# Mutating a minibinder against Francisella trigger factor

The target was the FKBP-type PPIase domain of trigger factor from Francisella tularensis subsp. novicida.

Target sequence: DDKVTIDFVGKKDGEAFEGGTANDTDVIIGSGQMIPGFEDGIIGMKKGEQKTITVTFPQDYQNKDLAGAETTFDITVKKIQQAELP

Starting minibinder sequence: SLSREERLKIAAKQIGEIILEFVEAVERGEKVSDKEIEERVDRIISFVRKFTGNEKVVKYIRERIRDLLKSGGKAYEPRLGYIIAVLRKAN

Modelled complex:
């Protein structure tokens, strides 16, 4: 399970939403830390690469502005730490 | 009587309110001890348990909530979104 350090900005309708932005955040691929589709979008990215992914929040989500909404996350990969094989 | 979807929305609102209050406290510069984090985890899990009796799901979500709070609520929207998606699929 590779560890990827990223910056990201979550947007809805082109505008960043609060609680959707982070810098220098470590994501362990396969750990289930982020909304479904988020980690899959990072697979294959290289250091320094930027990518926008689309993620839909659950219909039951508490934030009415995000519930069921299609959002995008602008991701920048800062660092990749591959898991060492035995 | 409330449908499963309505009960999930209520639980999600209750959980979200606790997380947002925590995030605001951190943003104000308040230091939150491990004990205070566990108290919030316990409050959140009480609502999770009202929604699902599946203790494997409850234990899984407890760890996800604890990780979220220990990070200071970093990127809480996509992380909470995951938790609600898990609850939606729970039996």
């Amino acid at each position: 399970d590779d560890k990827v350090t990223i910056d990201f900005v979550g947007k809805k309708d082109g505008e960043a939403f609060e609680g959707g932005t982070a810098n220098d955040t470590d994501v362990i691929i396969g750990s289930g830390q982020m909304i479904p589709g988020f980690e899959d979008g990072i697979i294959g990215m290289k250091k320094g690469e930027q990518k926008t992914i689309t993620v839909t929040f659950p219909q039951d989500y508490q934030n009415k502005d995000l519930a069921g909404a299609e959002t995008t996350f602008d991701i920048t990969v800062k660092k990749i730490q591959q898991a060492e094989l035995p | 009587s409330l449908s499963r979807e309505e009960r999930l929305k209520i639980a999600a609102k209750q959980i979200g309110e606790i997380i947002l209050e925590f995030v605001e406290a951190v943003e104000r510069g308040e230091k939150v001890s491990d004990k205070e984090i566990e108290e919030r985890v316990d409050r959140i899990i009480s609502f999770v348990r009202k929604f699902t009796g599946n203790e494997k799901v409850v234990k899984y979500i407890r760890e996800r909530i604890r990780d979220l709070l220990k990070s200071g609520g970093k990127a809480y929207e996509p992380r909470l979104g995951y938790i609600i998606a898990v609850l939606r699929k729970a039996n």

All structures and outcomes described here are computed predictions, and none has been tested in the lab.

## 1. R64P and E77N

The prediction placed the R64P/E77N mutant far below the parent sequence, the best design so far and at this point the starting one. Binder E77, in helix 4, had nestled against target F17, G19, F57, Y61 and L66, with side-chain hydrogen bonds to Y61 and N63. Binder R64, in helix 3, had only grazed target G32. The mutant had no reliable bound structure. Asparagine may have fallen short of its partners, or proline may have disrupted helix 3.

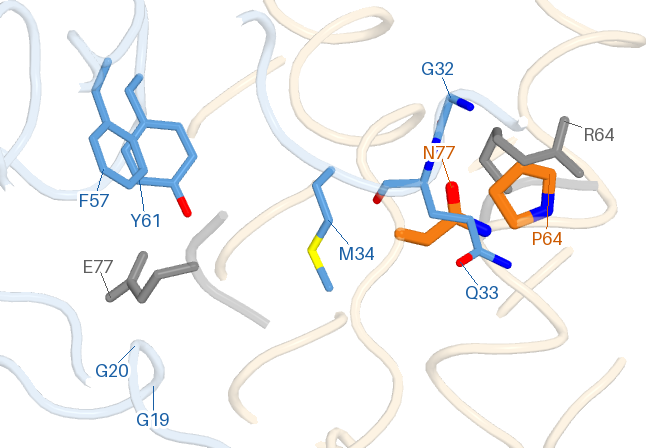
E77N and R64P laid onto the parent's pose near target G19, G32, F57 and Y61, with old side chains in gray, new ones in orange and target residues in blue. Dashes in these pictures mark polar contacts in a single prediction; the text goes by what most predictions agree on, which may be fewer bonds.

## 2. A75T and Y82V

Together, A75T and Y82V were predicted to underperform the parent sequence by a wide margin. Binder A75, in the loop before helix 4, had touched target F8, while Y82 on that helix had lain across target G32, M34, I35 and P36. The mutant could not be placed with confidence. Threonine might have crowded the loop, and valine offers much less surface than an aromatic ring, but the two effects could not be separated.

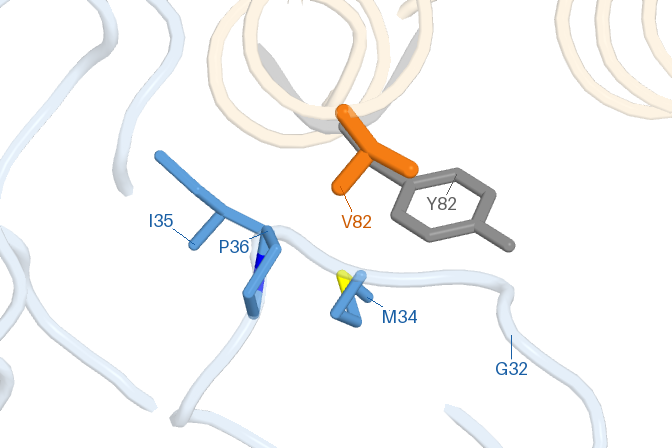
Y82V laid onto the parent's pose beside target G32, M34, I35 and P36.

## 3. A75F and Y76R

With A75F and Y76R, the expected binding was much looser than the parent's. Binder Y76, at the start of helix 4, had rested on target G19 and shared a backbone hydrogen bond with it. No convincing complex emerged. Arginine could in principle keep that backbone bond, so a bulky phenylalanine beside target F8 was a plausible problem, though losing the tyrosine ring may also have mattered.

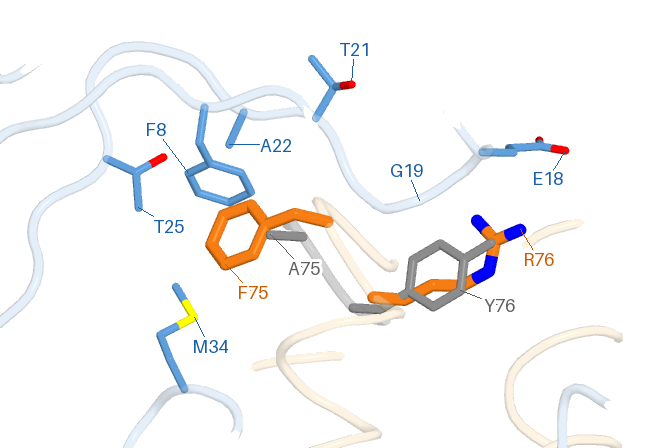
A75F and Y76R with target F8, E18, G19 and A22.

## 4. R79T

Modelling ranked R79T far below the parent sequence. Binder R79, in helix 4, had leaned on target M34, and with threonine there the binding position became uncertain. Arginine's long hydrocarbon stem can pack well against methionine, and a short, branched threonine probably could not replace it. Threonine is also less comfortable in a helix.

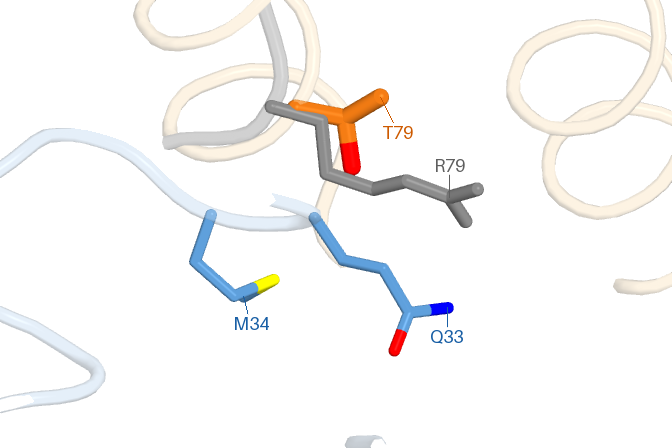
R79T beside target Q33 and M34.

## 5. E77N

On its own, E77N underperformed the parent sequence in the prediction. Again there was no dependable bound structure. Asparagine is one carbon shorter than glutamate and uncharged, so it may have been unable to reach past target F17, F57 and L66 and hydrogen-bond to Y61 and N63. The drop was smaller than in the first mutant, suggesting that R64P had added harm of its own.

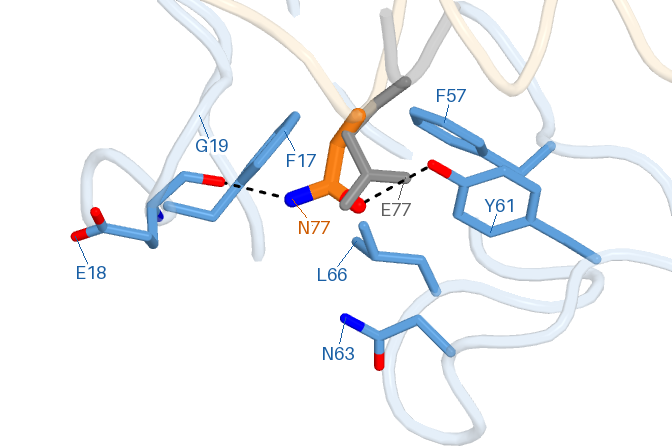
E77N among target F17, F57, Y61, N63 and L66.

## 6. E27I and L80S

The E27I/L80S mutant was predicted to bind much more loosely than the parent. Binder E27, in helix 1, had sat near the similarly charged target E18, and binder L80, in helix 4, had touched target Y61. Removing a repulsion might seem helpful, yet the mutant found no clear placement. Isoleucine could have disturbed helix 1, or polar serine could have been a poor neighbour for the target's ring. Neither mutation was tested alone.

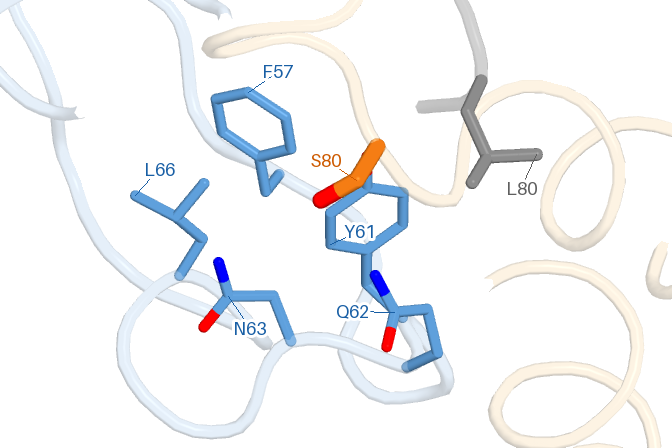
L80S laid onto the parent's pose near target F57, Y61 and Q62.

## 7. A75V

A75V landed far below the parent sequence in the computed ranking. The binder's small alanine had fitted against target F8, whereas valine left the complex poorly defined. Threonine and phenylalanine had also fared badly here, but this time no second mutation clouded the result. The simplest inference was that this loop position had little room beyond a methyl group.

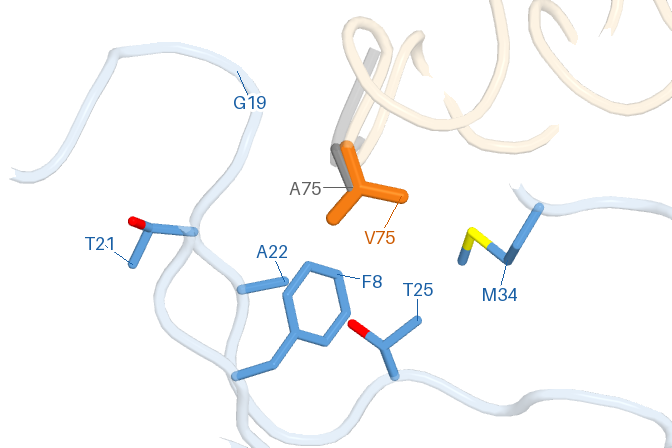
A75V with target F8, A22, T25 and M34.

## 8. E77F

E77F was predicted to fall well short of the parent sequence, a large loss. An aromatic ring might look suited to target F17, F57 and Y61, but no trustworthy binding arrangement was found. Phenylalanine is bulkier than glutamate and cannot make its side-chain hydrogen bonds to target Y61 and N63. Alongside E77N, this suggested a pocket that needed both a slender shape and a well-placed polar tip.

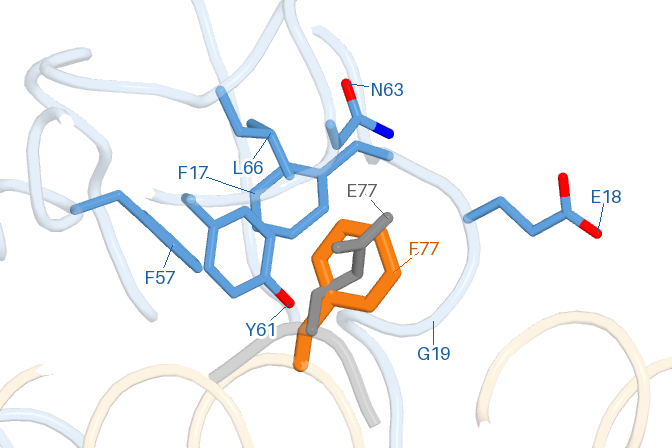
E77F among target F17, F57, Y61 and N63.

## 9. L80F

For L80F, the modelled binding was far weaker than the parent's. The binder's leucine had lain against target Y61, but the phenylalanine mutant settled into no credible complex. A larger, rigid ring may have crowded the target's tyrosine and kept helix 4 from seating.

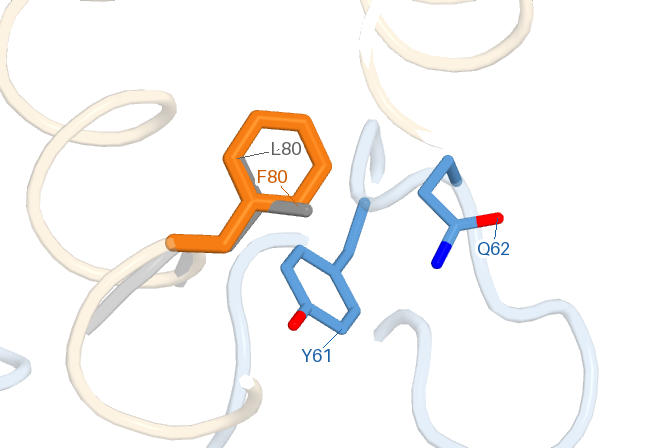
L80F next to target Y61 and Q62.

## 10. A12N

The prediction put A12N about level with the parent sequence. In helix 1, binder A12 had touched target Q62. Asparagine instead hydrogen-bonded to the backbone of target D60, while binder K9 lost its contact with that residue. This looked like an even trade, and the mutation was not carried forward.

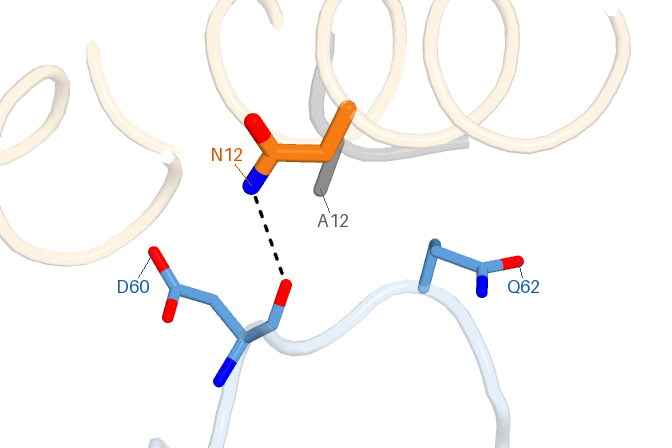
A12N near target D60 and Q62.

## 11. L8S and G16P

L8S with G16P greatly underperformed the parent sequence in the modelling. Both positions lay in binder helix 1, where L8 had rested against target D60 and G16 had just brushed target Q62. The mutant's bound position was unresolved. Serine would offer less packing surface, and proline, which lacks a backbone hydrogen-bond donor, could kink the helix. Either might account for the loss.

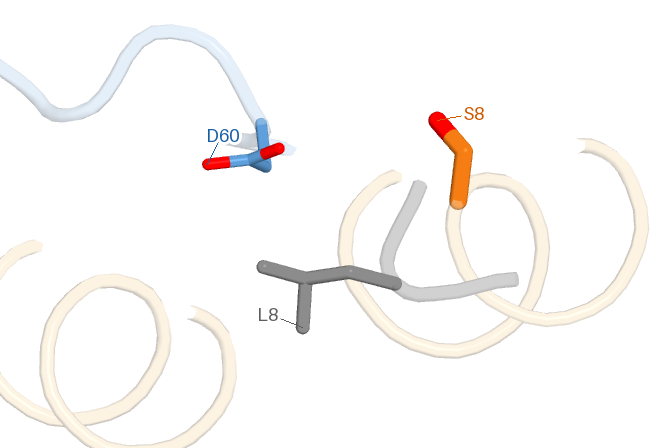
L8S laid onto the parent's pose beside target D60.

## 12. G81A

G81A was predicted to bind much more tightly than the parent, and this mutant became the new parent sequence. Binder G81, in helix 4, had made only glancing contact with target I35, F57, P58 and Y61. Alanine packed against I35, F57 and Y61, probably filling a small hydrophobic gap while also steadying the helix. Elsewhere, binder R64 gained hydrogen bonds to the backbone of target S31 and G32, and binder Y82 lost contact with target I35.

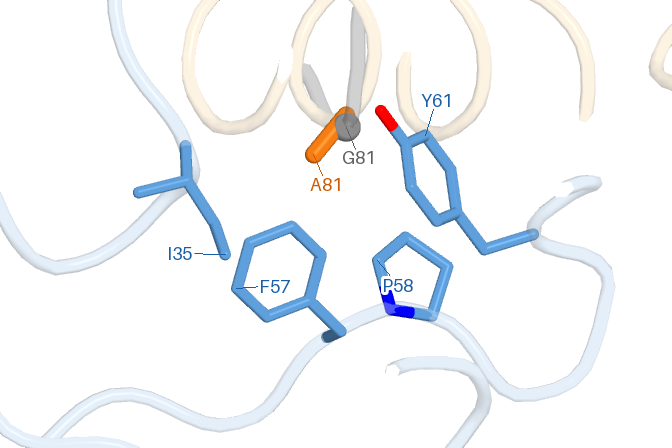
G81A with target I35, F57, P58 and Y61.

## 13. A12P and K74E

Adding A12P and K74E placed the design far below the new parent in the prediction. In the binder's loop, E74 kept the lysine's contacts, touching target A22 and hydrogen-bonding to T25 and the N23 backbone. Binder position 12 remained marginal to the interface. Binder K9 and R64 lost their target contacts, while binder Y60 gained a hydrogen bond to target G32 and binder R88 packed against target D60.

These contacts did not clearly explain so large a drop. Proline may have strained helix 1, or the reversed charge may have been unwelcome near target D24.

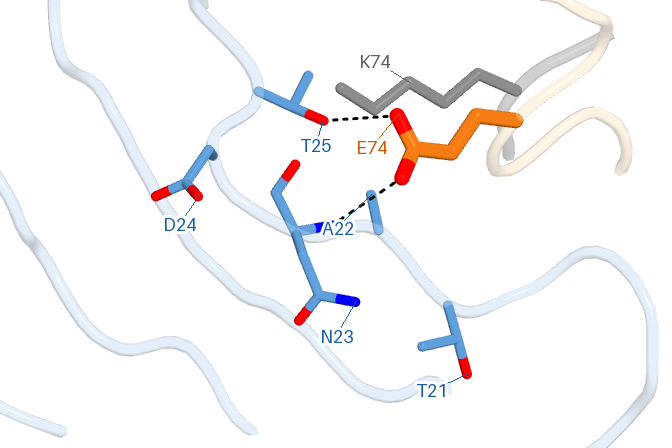
K74E alongside target A22, N23, D24 and T25.

## 14. Y76M and Y82W

The Y76M/Y82W pair was computed to underperform the parent sequence. Binder M76 kept the backbone hydrogen bond to target G19 but lost the tyrosine's packing there. Binder W82 still covered target G32, Q33 and M34, adding contact with P36 and a hydrogen bond to the G32 backbone. Binder P78 reached target F8, and binder Y60 bonded to target G32 as binder R64 let go. The new contacts evidently did not ensure a better fit, though which mutation was responsible remained unclear.

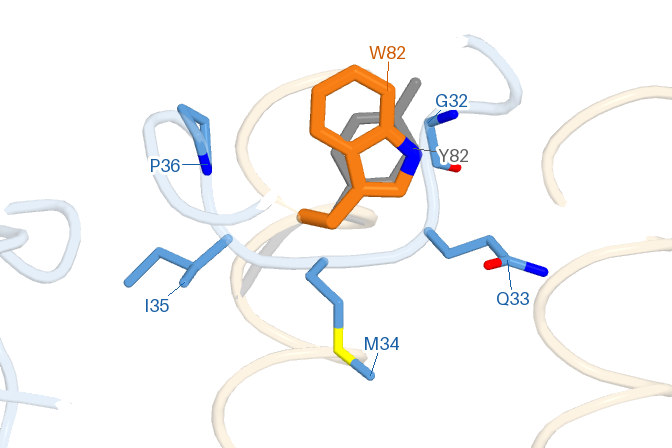
Y82W against target G32, Q33, M34 and P36.

## 15. R64Q and R88A

With R64Q and R88A, binding was expected to be looser than the parent's. Binder Q64 only skimmed target Q33, giving up the arginine's hydrogen bonds to S31 and G32. In helix 4, binder A88 lost the salt bridge to target D60. Binder K74 also lost its hydrogen bond to target T25, although binder Y82 gained one to target G32. The missing salt bridge was a plausible cost, but its effect was not isolated.

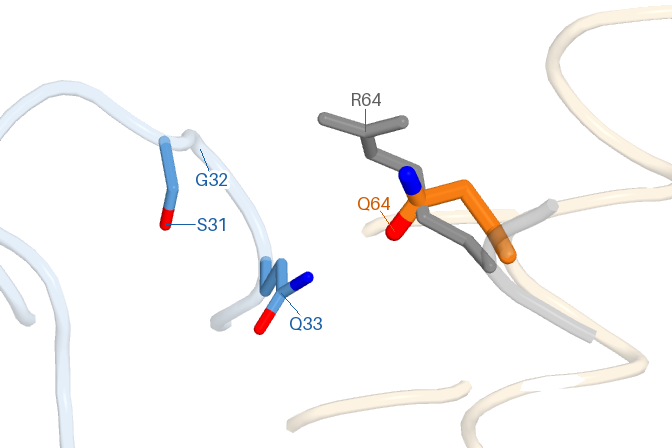
R64Q near target S31, G32 and Q33.

## 16. Y60S and E77K

Modelling put Y60S with E77K far below the parent sequence. Binder Y60, in helix 3, had scarcely reached target S31 and G32, whereas binder E77 had been closely engaged with the target's aromatic pocket. The mutant gave no reliable complex. Lysine is longer, positive and unable to accept hydrogen bonds as glutamate does, making it the likelier cause, although Y60S could have contributed.

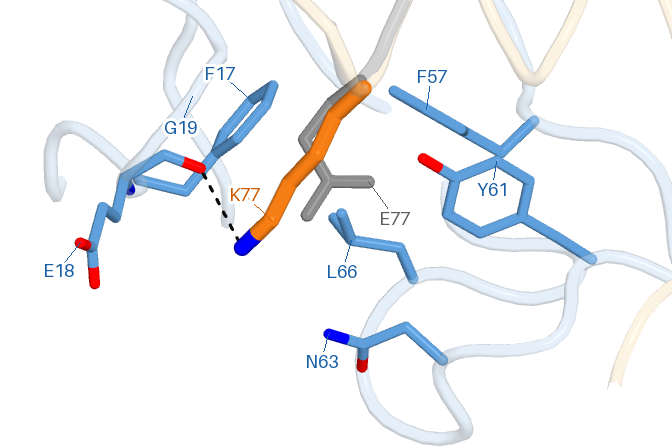
E77K among target F17, F57, Y61 and N63.

## 17. L80G and R88K

The L80G/R88K mutant was predicted to bind more tightly than the parent, and both mutations were kept. Binder L80 had packed against target Y61 and Q62, while glycine hardly touched Y61. Binder K88 preserved the salt bridge to target D60, and binder R64 lost its hydrogen bonds to the target backbone.

The contacts alone did not explain the gain. Removing the leucine may have eased crowding near target Y61, consistent with the poor result for L80F. However, serine had also fared badly here, albeit alongside E27I and without A81, and the benefit could equally have come from R88K.

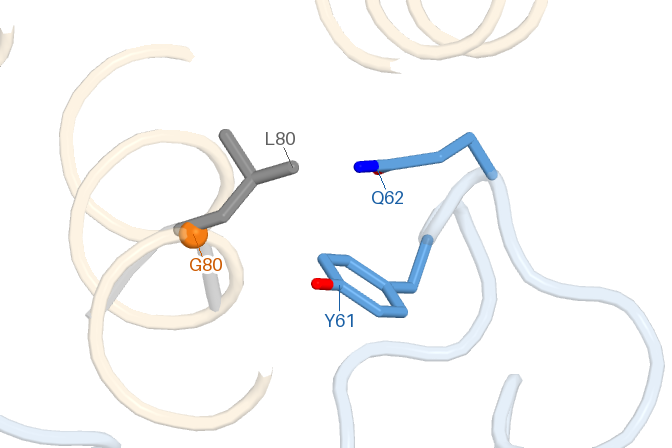
L80G next to target Y61 and Q62.

## The best design

The best design carried G81A, L80G and R88K. It ranked far above the starting sequence in the predictions, and its interface was modelled with confidence.

Final sequence: SLSREERLKIAAKQIGEIILEFVEAVERGEKVSDKEIEERVDRIISFVRKFTGNEKVVKYIRERIRDLLKSGGKAYEPRGAYIIAVLKKAN

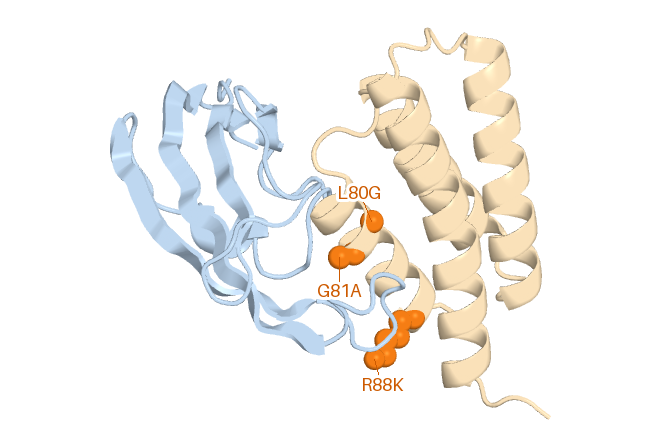
The whole final complex, with the target in pale blue, the binder in pale orange and the side chains that differ from the start as orange spheres.

## What this target wants from a binder

The predictions favored an interface carried by binder helix 4 and the loop before it. At its centre, glutamate at 77 packed among target F17, F57, Y61 and L66 while hydrogen-bonding to Y61 and N63. Backbone hydrogen bonds joined binder Y76 and E77 to target G19, and binder P78, which was never varied, to target I35.

Small side chains were favored at binder positions 75 and 81. Alanine suited 75, beside target F8, and alanine at 81, against target I35, F57 and Y61, gave the one improvement traceable to a single mutation. Around target M34, the predictions preferred a long arginine at binder 79. Paired mutations gave less certain support to tyrosines at 76 and 82, lysine at 74, glycine at 80 and a positive charge at 88 facing target D60.

The predictions argued against enlarging binder position 75, replacing E77, shortening R79 to threonine or putting phenylalanine at 80. Every mutant with a new proline in helix 1 or 3 also fared badly, though each carried a second change. Overall, they favored side chains sized to the available space over simply adding bulk or contacts.